Q: The target is a bacterial DUF45 domain-containing protein: MKLPWYVISKGSLLHHLPLIGKSTAQSLGPIILIPDNIYRDLKSEKPNPRHIALLIHEETHRKRQKKIGYLKFAYKYLFDSKFRFQEELLAVKEAMRYLKSMKIAFDFEKKAKFLSSYVYLWPVSKEYAEKELHKVWDEI

The starting minibinder is: QKLSPKGKAYYIIVRKEQVIQAIVAPIIAVAVAEVKKEKKDDDDDEEDDEDIKSKLESKLSRYFSKLSKFLQ

The two are predicted to dock like this:
């Protein structure tokens, strides 16, 4: 698929910043950074729907950062665990809309384990995350 | 809850990455604003996403190189 100007492969940029991982997608201010293997798949004729869902997830963060302000968002994401979890839920919700429309199952336990892990600084328990994920899925 | 030594190590790694991302985001915003200002001045109303991306990647590569040197 054709990708917007703000979707950039990590393979082209992040050789200079070793503290930012190459294997994760992220939204940084006005742009989205995608691991090179996923970026190549997204540009292909028939991208993996789960990679499209990942892009939708990051697009939600990009829009939120633009709305809230990049510095304010970074500060709140860094220091407010409730904000961090709620922002991730918002992004997951938009990815869920896509997956549901594609009739693709969502792995609630796996995602809850990830959202309650060290990656997000343990913002909530796995059980709480799983409950909130089901709630969001059911309301869309 | 008190973190184990392994948990403390993970916390520090994630926290450092978050701080770097917070520094990098404004740098990216400046680069985007500069590229968009240059694009507007070119008198071309049709947006060429590949041209914008190419200019942005070049500019970000330079800024990230400078940031990396500063963080040494």
């Amino acid at each position: 698929m054709k990708l917007p100007w703000y979707v950039i492969s990590k393979g082209s940029l992040l050789h200079h910043l070793p503290l930012i991982g190459k294997s994760t997608a992220q939204s940084l201010g006005p742009i989205i950074l995608i691991p090179d293997n996923i970026y190549r798949d997204l540009k292909s004729e028939k991208p993996n729907p789960r990679h499209i869902a990942l892009l939708i997830h990051e697009e939600t963060h990009r829009k939120r950062q633009k709305k809230i302000g990049y510095l304010k968002f970074a500060y709140k994401y860094l220091f407010d665990s409730k904000f961090r979890f709620q922002e991730e839920l918002l992004a997951v919700k938009e990815a869920m809309r896509y997956l549901k429309s594609m009739k693709i199952a969502f792995d609630f336990e796996k995602k809850a384990k990830f959202l309650s892990s060290y990656v997000y600084l343990w913002p909530v328990s796995k059980e709480y995350a799983e409950k909130e994920l089901h709630k969001v899925w059911d309301e869309i | 809850q008190k973190l184990s030594p392994k948990g403390k190590a993970y916390y520090i790694i994630v926290r450092k990455e978050q701080v770097i991302q917070a520094i990098v985001a404004p740098i990216i915003a400046v680069a985007v604003a500069e590229v968009k200002k240059e694009k507007k001045d070119d008198d071309d109303d049709e947006e060429d996403d590949e041209d914008i991306k190419s200019k942005l990647e070049s500019k970000l590569s330079r800024y990230f190189s400078k940031l990396s040197k500063f963080l040494q």

All structures and binding outcomes here are computer predictions, not measurements.

Does V14T+Q18L+E47K+D49H give the binder a gain in affinity?

A: No, it reduces predicted affinity. The binder's L18 adds contacts with target Y77 and L121, but T14 loses target Y118, H49 loses target P4, and the unchanged R15 lets go of target L78. Binder position 47 has no stable contact either way. The losses may outweigh the gains, though no single substitution can be blamed.

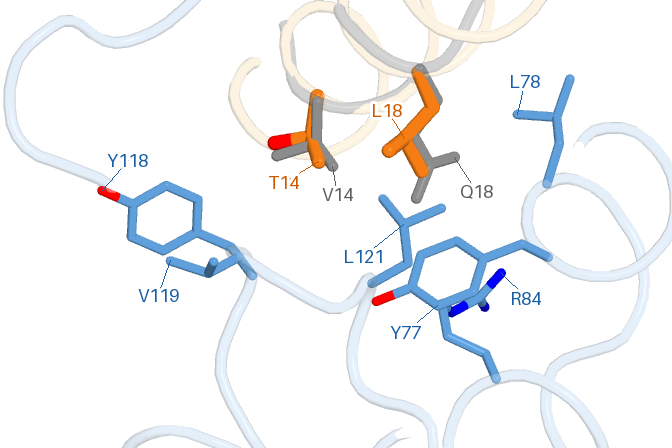
Q18L and V14T near target Y77, L78, Y118 and L121, with old side chains gray, new ones orange and target residues blue. Only one of the repeated predictions is pictured each time, with dashes for its possible hydrogen bonds; the discussion ignores those that don't recur across predictions.

Q: Does V14A+Q18K+Q21E tend to improve or spoil binding?

A: It tends to spoil predicted binding. Binder K18 reaches target Y77 and E21 hydrogen-bonds to target Q26, but the smaller A14 loses target L121. Binder L3 and R15 also part from target W122 and L78, so thinner hydrophobic packing is a plausible cause.

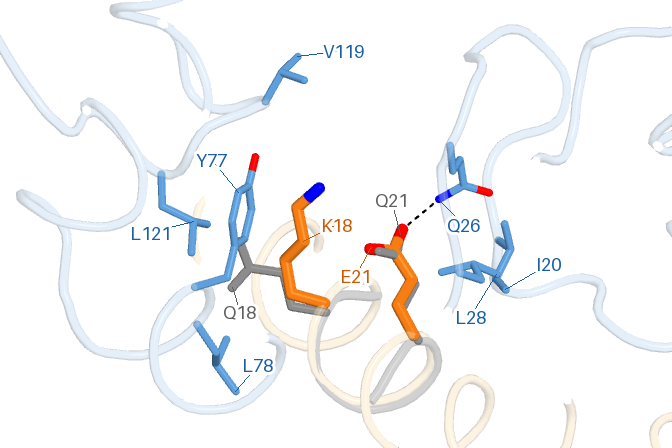
Q18K and Q21E near target Q26, L28, Y77 and L78.

Q: Characterise the effect of A29L+E57Q+F64D+S65L.

A: Unfavourable: modelled binding suffers. Binder F64 lies against target L13, L14, H16 and L17; aspartate hydrogen-bonds to that histidine but gives up target L13 and L17. A charge probably suits this leucine patch poorly. However, binder positions 57 and 65 also lose packing, while L29 keeps the partners alanine has.

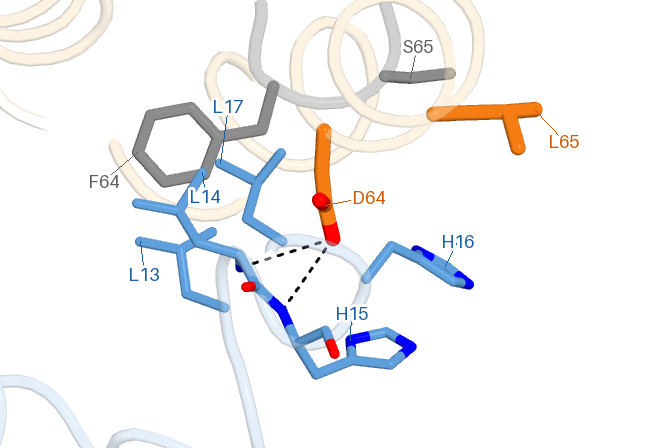
F64D and S65L near target L13, L14, H16 and L17.

Q: Does K53R retain, exceed or fall short of the binding of the running best?

A: It is predicted to exceed it, and becomes the running best. Like lysine, the arginine rests on target W5 and hydrogen-bonds to target Y39 and the V7 backbone. It adds hydrogen bonds to the target's L3 and P4 backbone, plus packing against I8. Its broad guanidinium group can bridge several carbonyls, which apparently outweighs sitting near the positive target K43.

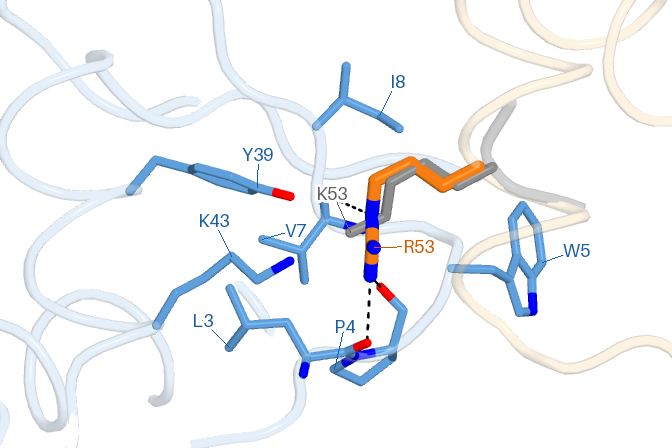
K53R near target L3, P4, W5, V7 and Y39.

Q: If the binder carried S61E, would binding get stronger?

A: No, computed binding stays about the same, so serine remains. Serine only grazes target L13 and H16, and glutamate finds no lasting partner.

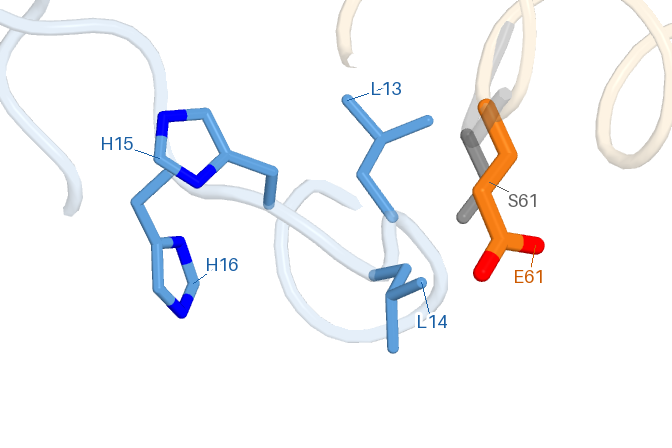
S61E near target L13 and H16.

Q: Is Y10P a gain-of-affinity substitution?

A: No, predicted affinity drops sharply. The tyrosine's contact with target Y118 disappears, and binder L3 and R15 lose target W122 and L78. Proline lacks a backbone NH and may distort the binder's first helix, which would explain the wider losses.

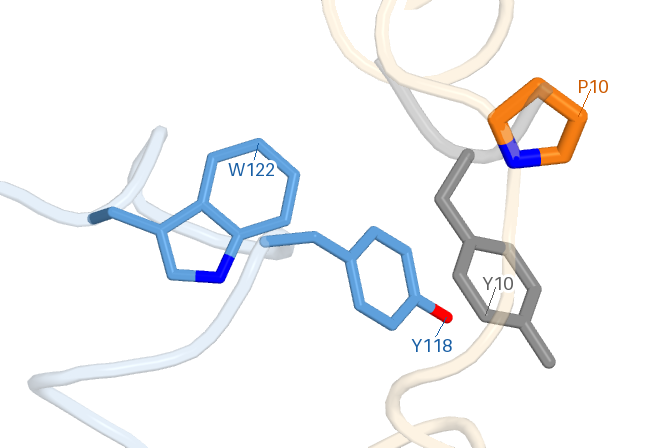
Y10P near target Y118 and W122.

Q: Does E17H+E50K+L56A tend to improve or spoil binding?

A: It is predicted to spoil it badly. In the running best, binder E17 touches target I20, E50 forms a salt bridge with target K43, and L56 leans on target W5. The variant cannot be placed reliably, so charge repulsion and lost packing are only possible explanations.

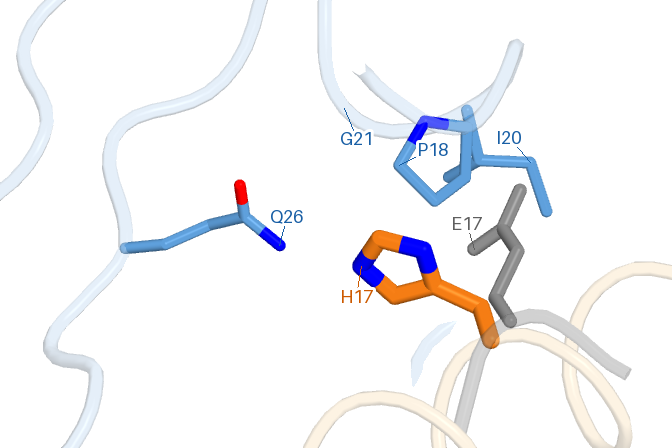
E17H near target P18, I20, G21 and Q26.

Q: Characterise the effect of E50D.

A: Neutral: predicted binding is essentially unaltered, and glutamate stays. The shorter aspartate only brushes target K43, suggesting that the salt bridge contributes little.

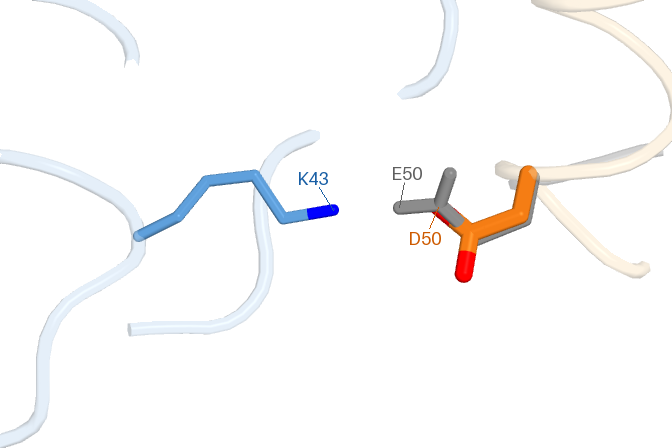
E50D near target K43.

Q: Determine how Y10V+R53V+L60F+S68K compares with the running best.

A: Its predicted binding falls far short. These substitutions remove binder R53's hydrogen-bonding group and alter residues that meet target Y118, L13 and H16. No dependable bound arrangement emerges, and their effects cannot be separated.

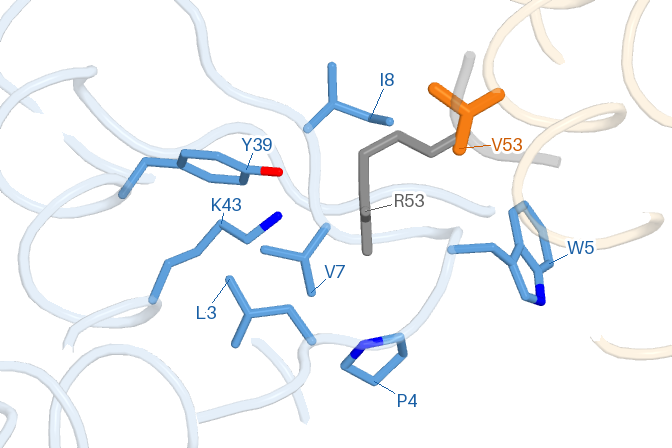
R53V, with the variant overlaid on the earlier design's pose, near target L3, P4, W5, V7 and Y39.

Q: With E17Y+Q18Y+I52F+S61T, would binding get stronger?

A: No, it is expected to stay about the same, and none is kept. Binder Y18 adds target Y77, L121 and a hydrogen bond to the V119 backbone, while T61 settles against target H16. Binder Y17 and F52 keep target I20 and W5. Binder R15 gains target F79 but loses L121 and its bond to the L78 backbone, so the changes may cancel.

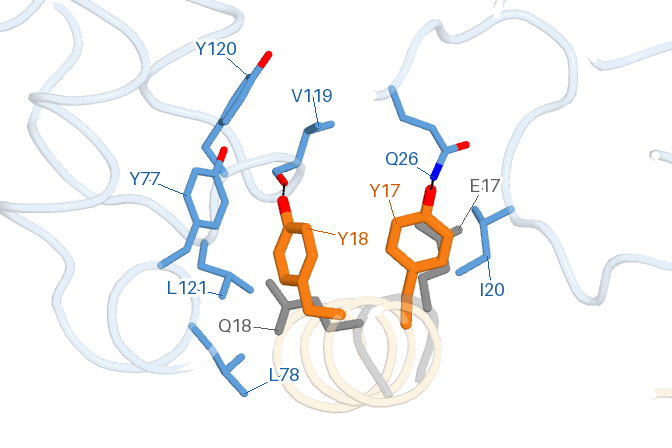
Q18Y and E17Y near target I20, Y77, L78, V119 and L121.

Q: Does I28S+K36M+S61E bring a gain in affinity?

A: Yes, predicted affinity improves, and all three carry forward. Binder S28 trades isoleucine's packing against target L28 and P30 for a hydrogen bond to the L28 backbone, while still touching target I31. Binder M36 keeps target W5, and E61 meets target H16. Binder V19, V24 and P26 gain contacts too, perhaps because a smaller residue lets the helix settle. S61E alone is neutral, which points toward the other substitutions without separating them.

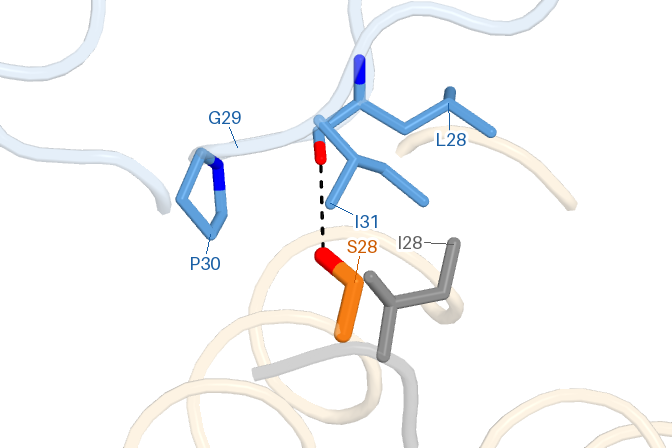
I28S near target L28, G29, P30 and I31.

Q: Does S28R tend to improve or spoil binding?

A: It severely spoils predicted binding. Serine fits against the target's L28 backbone and I31, whereas the arginine variant has no trustworthy placement. A long, charged side chain probably cannot fit there.

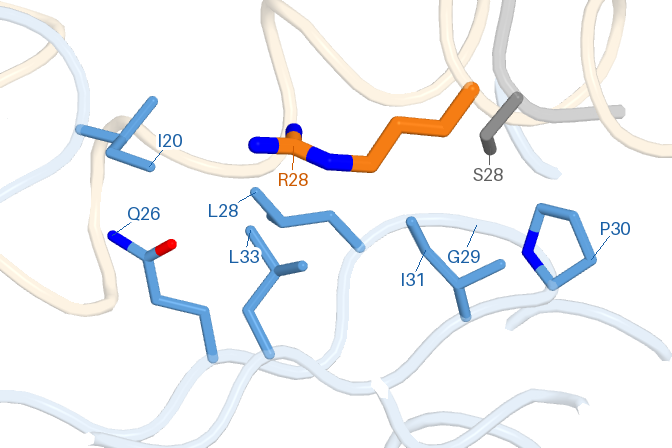
S28R near target L28, G29, P30 and I31.

Q: Characterise the effect of R15F.

A: Neutral: modelled binding hardly changes, so the running best stands. Phenylalanine removes a positive charge near target R84 and lies against target L78 and F79. These contacts look helpful and do not explain the lack of gain.

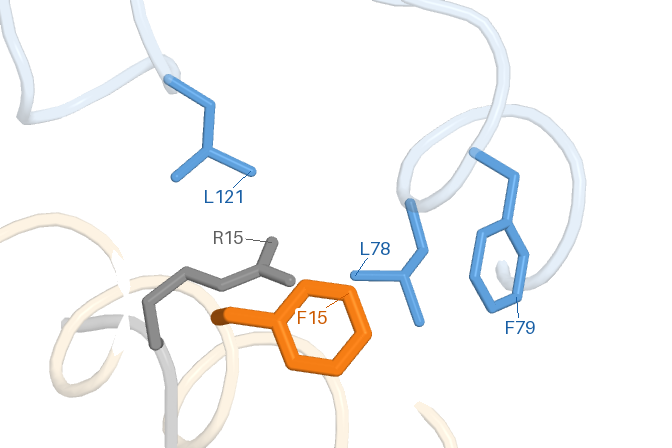
R15F near target L78, F79 and L121.

Q: Does R15F+V24L+P26L+D43G retain, exceed or fall short of the running best's binding?

A: It exceeds it in the prediction, and all four are kept. Binder F15 again meets target L78 and F79, while the longer L24 reaches target P18 and I20 as well as L28. Binder L26 only skims target Y70 and L71, though replacing proline may steady the helix. Binder G43 has no stable contact, and binder I20 loses target I20. With R15F neutral alone, the gain seems to need at least one of its companions.

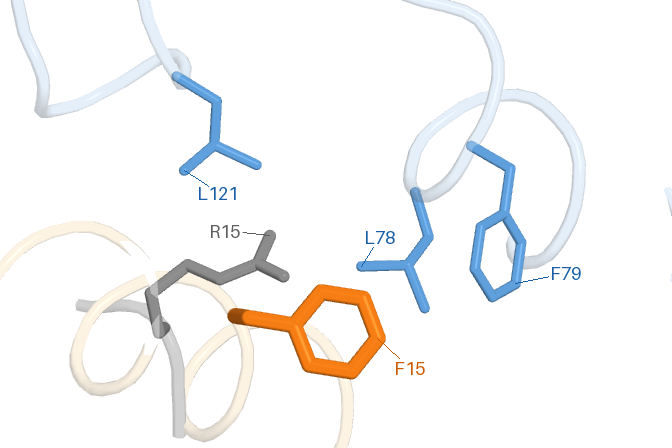
R15F in this combination, near target L78, F79 and L121.

Q: If the binder carried V14A+Q18R+Q21E+E61S, would binding get stronger?

A: No, predicted binding stays similar, and the set is not adopted. Binder A14 loses target L121, but binder F15 and R18 pick it up, perhaps compensating. R18 also trades target Y77 and L78 for a hydrogen bond to the V119 backbone. Binder E21 loosens from target I20 and L28, while S61 meets target H16.

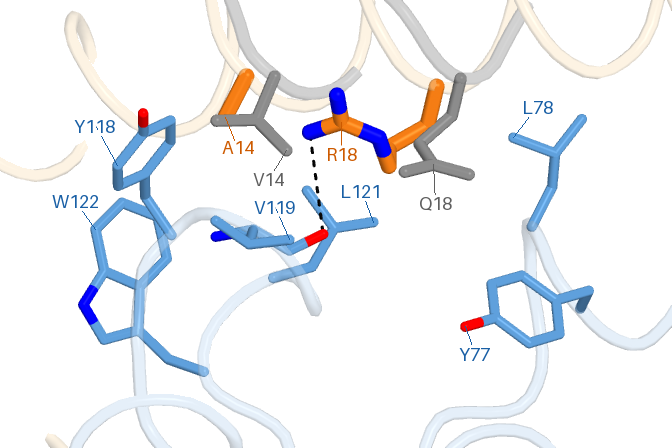
Q18R and V14A near target Y77, L78, Y118, V119 and L121.

Q: Is Q18R alone a gain-of-affinity substitution?

A: No, computed affinity is about unchanged, so glutamine stays. Arginine keeps target Y77 and L78 and hydrogen-bonds to the target's V119 backbone, a bond that may merely replace one to water.

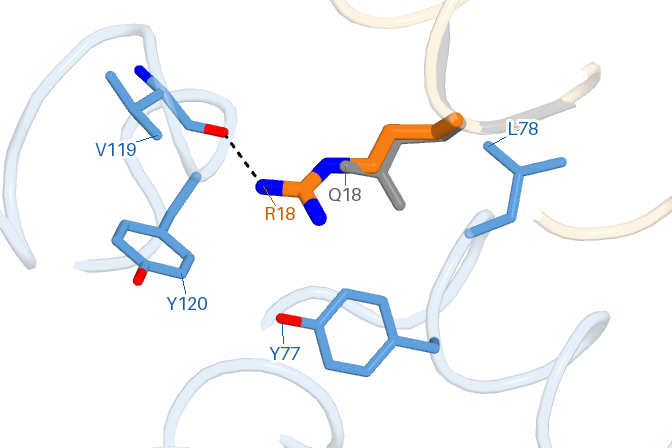
Q18R near target Y77, L78 and V119.

Q: Does E50V+I52F+R53M+S65L tend to improve or spoil binding?

A: It spoils predicted binding by a wide margin. Binder F52 and M53 still touch target W5, but methionine cannot make arginine's hydrogen bonds. The salt bridge to target K43 goes, binder D49 and Q21 lose packing, and position 65 remains unengaged. Losing R53 is the likeliest cause, although this design does not isolate it.

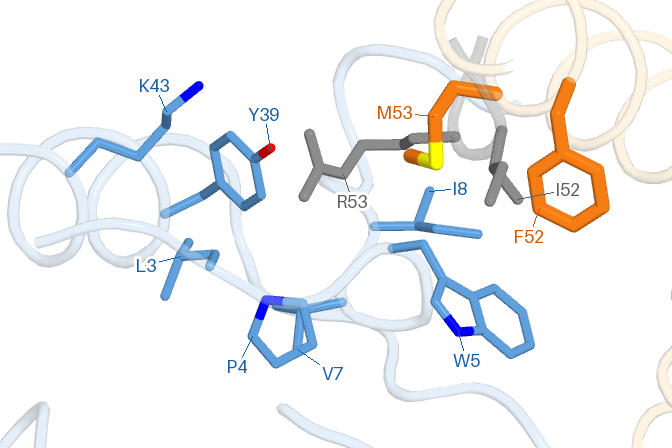
R53M and I52F near target L3, P4, W5, V7 and Y39.

Q: Which design is best overall?

A: The one carrying R15F+V24L+P26L+I28S+K36M+D43G+K53R+S61E, with a confidently modelled interface and far better predicted binding than the start: QKLSPKGKAYYIIVFKEQVIQAILALISAVAVAEVMKEKKDDGDDEEDDEDIRSKLESKLERYFSKLSKFLQ

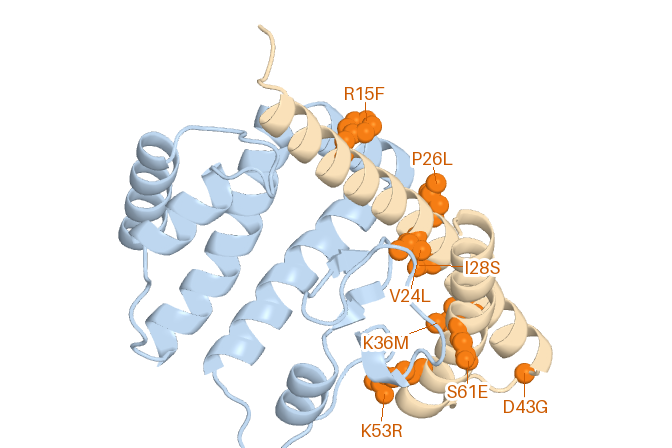
The whole final complex, with the target pale blue, the binder pale orange and side chains that differ from the start as orange spheres.

Q: What does this target want from a binder?

A: The predictions favour broad hydrophobic packing with a polar anchor. The clearest preference is arginine at binder position 53, bonding to target Y39 and the backbone around W5. Binder V32, M36, I52 and L56 surround that tryptophan with nonpolar side chains, while L60 and F64 cover target L13 and nearby hydrophobic residues.

On the binder's first helix, Y11, V14 and F15 cover the target's L78, F79, Y118 and L121 patch. Leucine at 24 and a small serine at 28 appear to suit the surface around target L28, though both are supported only in combinations.

The predictions argue against proline at binder position 10, arginine at 28 and, less certainly, aspartate at 64 or a nonpolar residue at 53. Extra contacts at 18 and the salt bridge at 50 seem to offer little.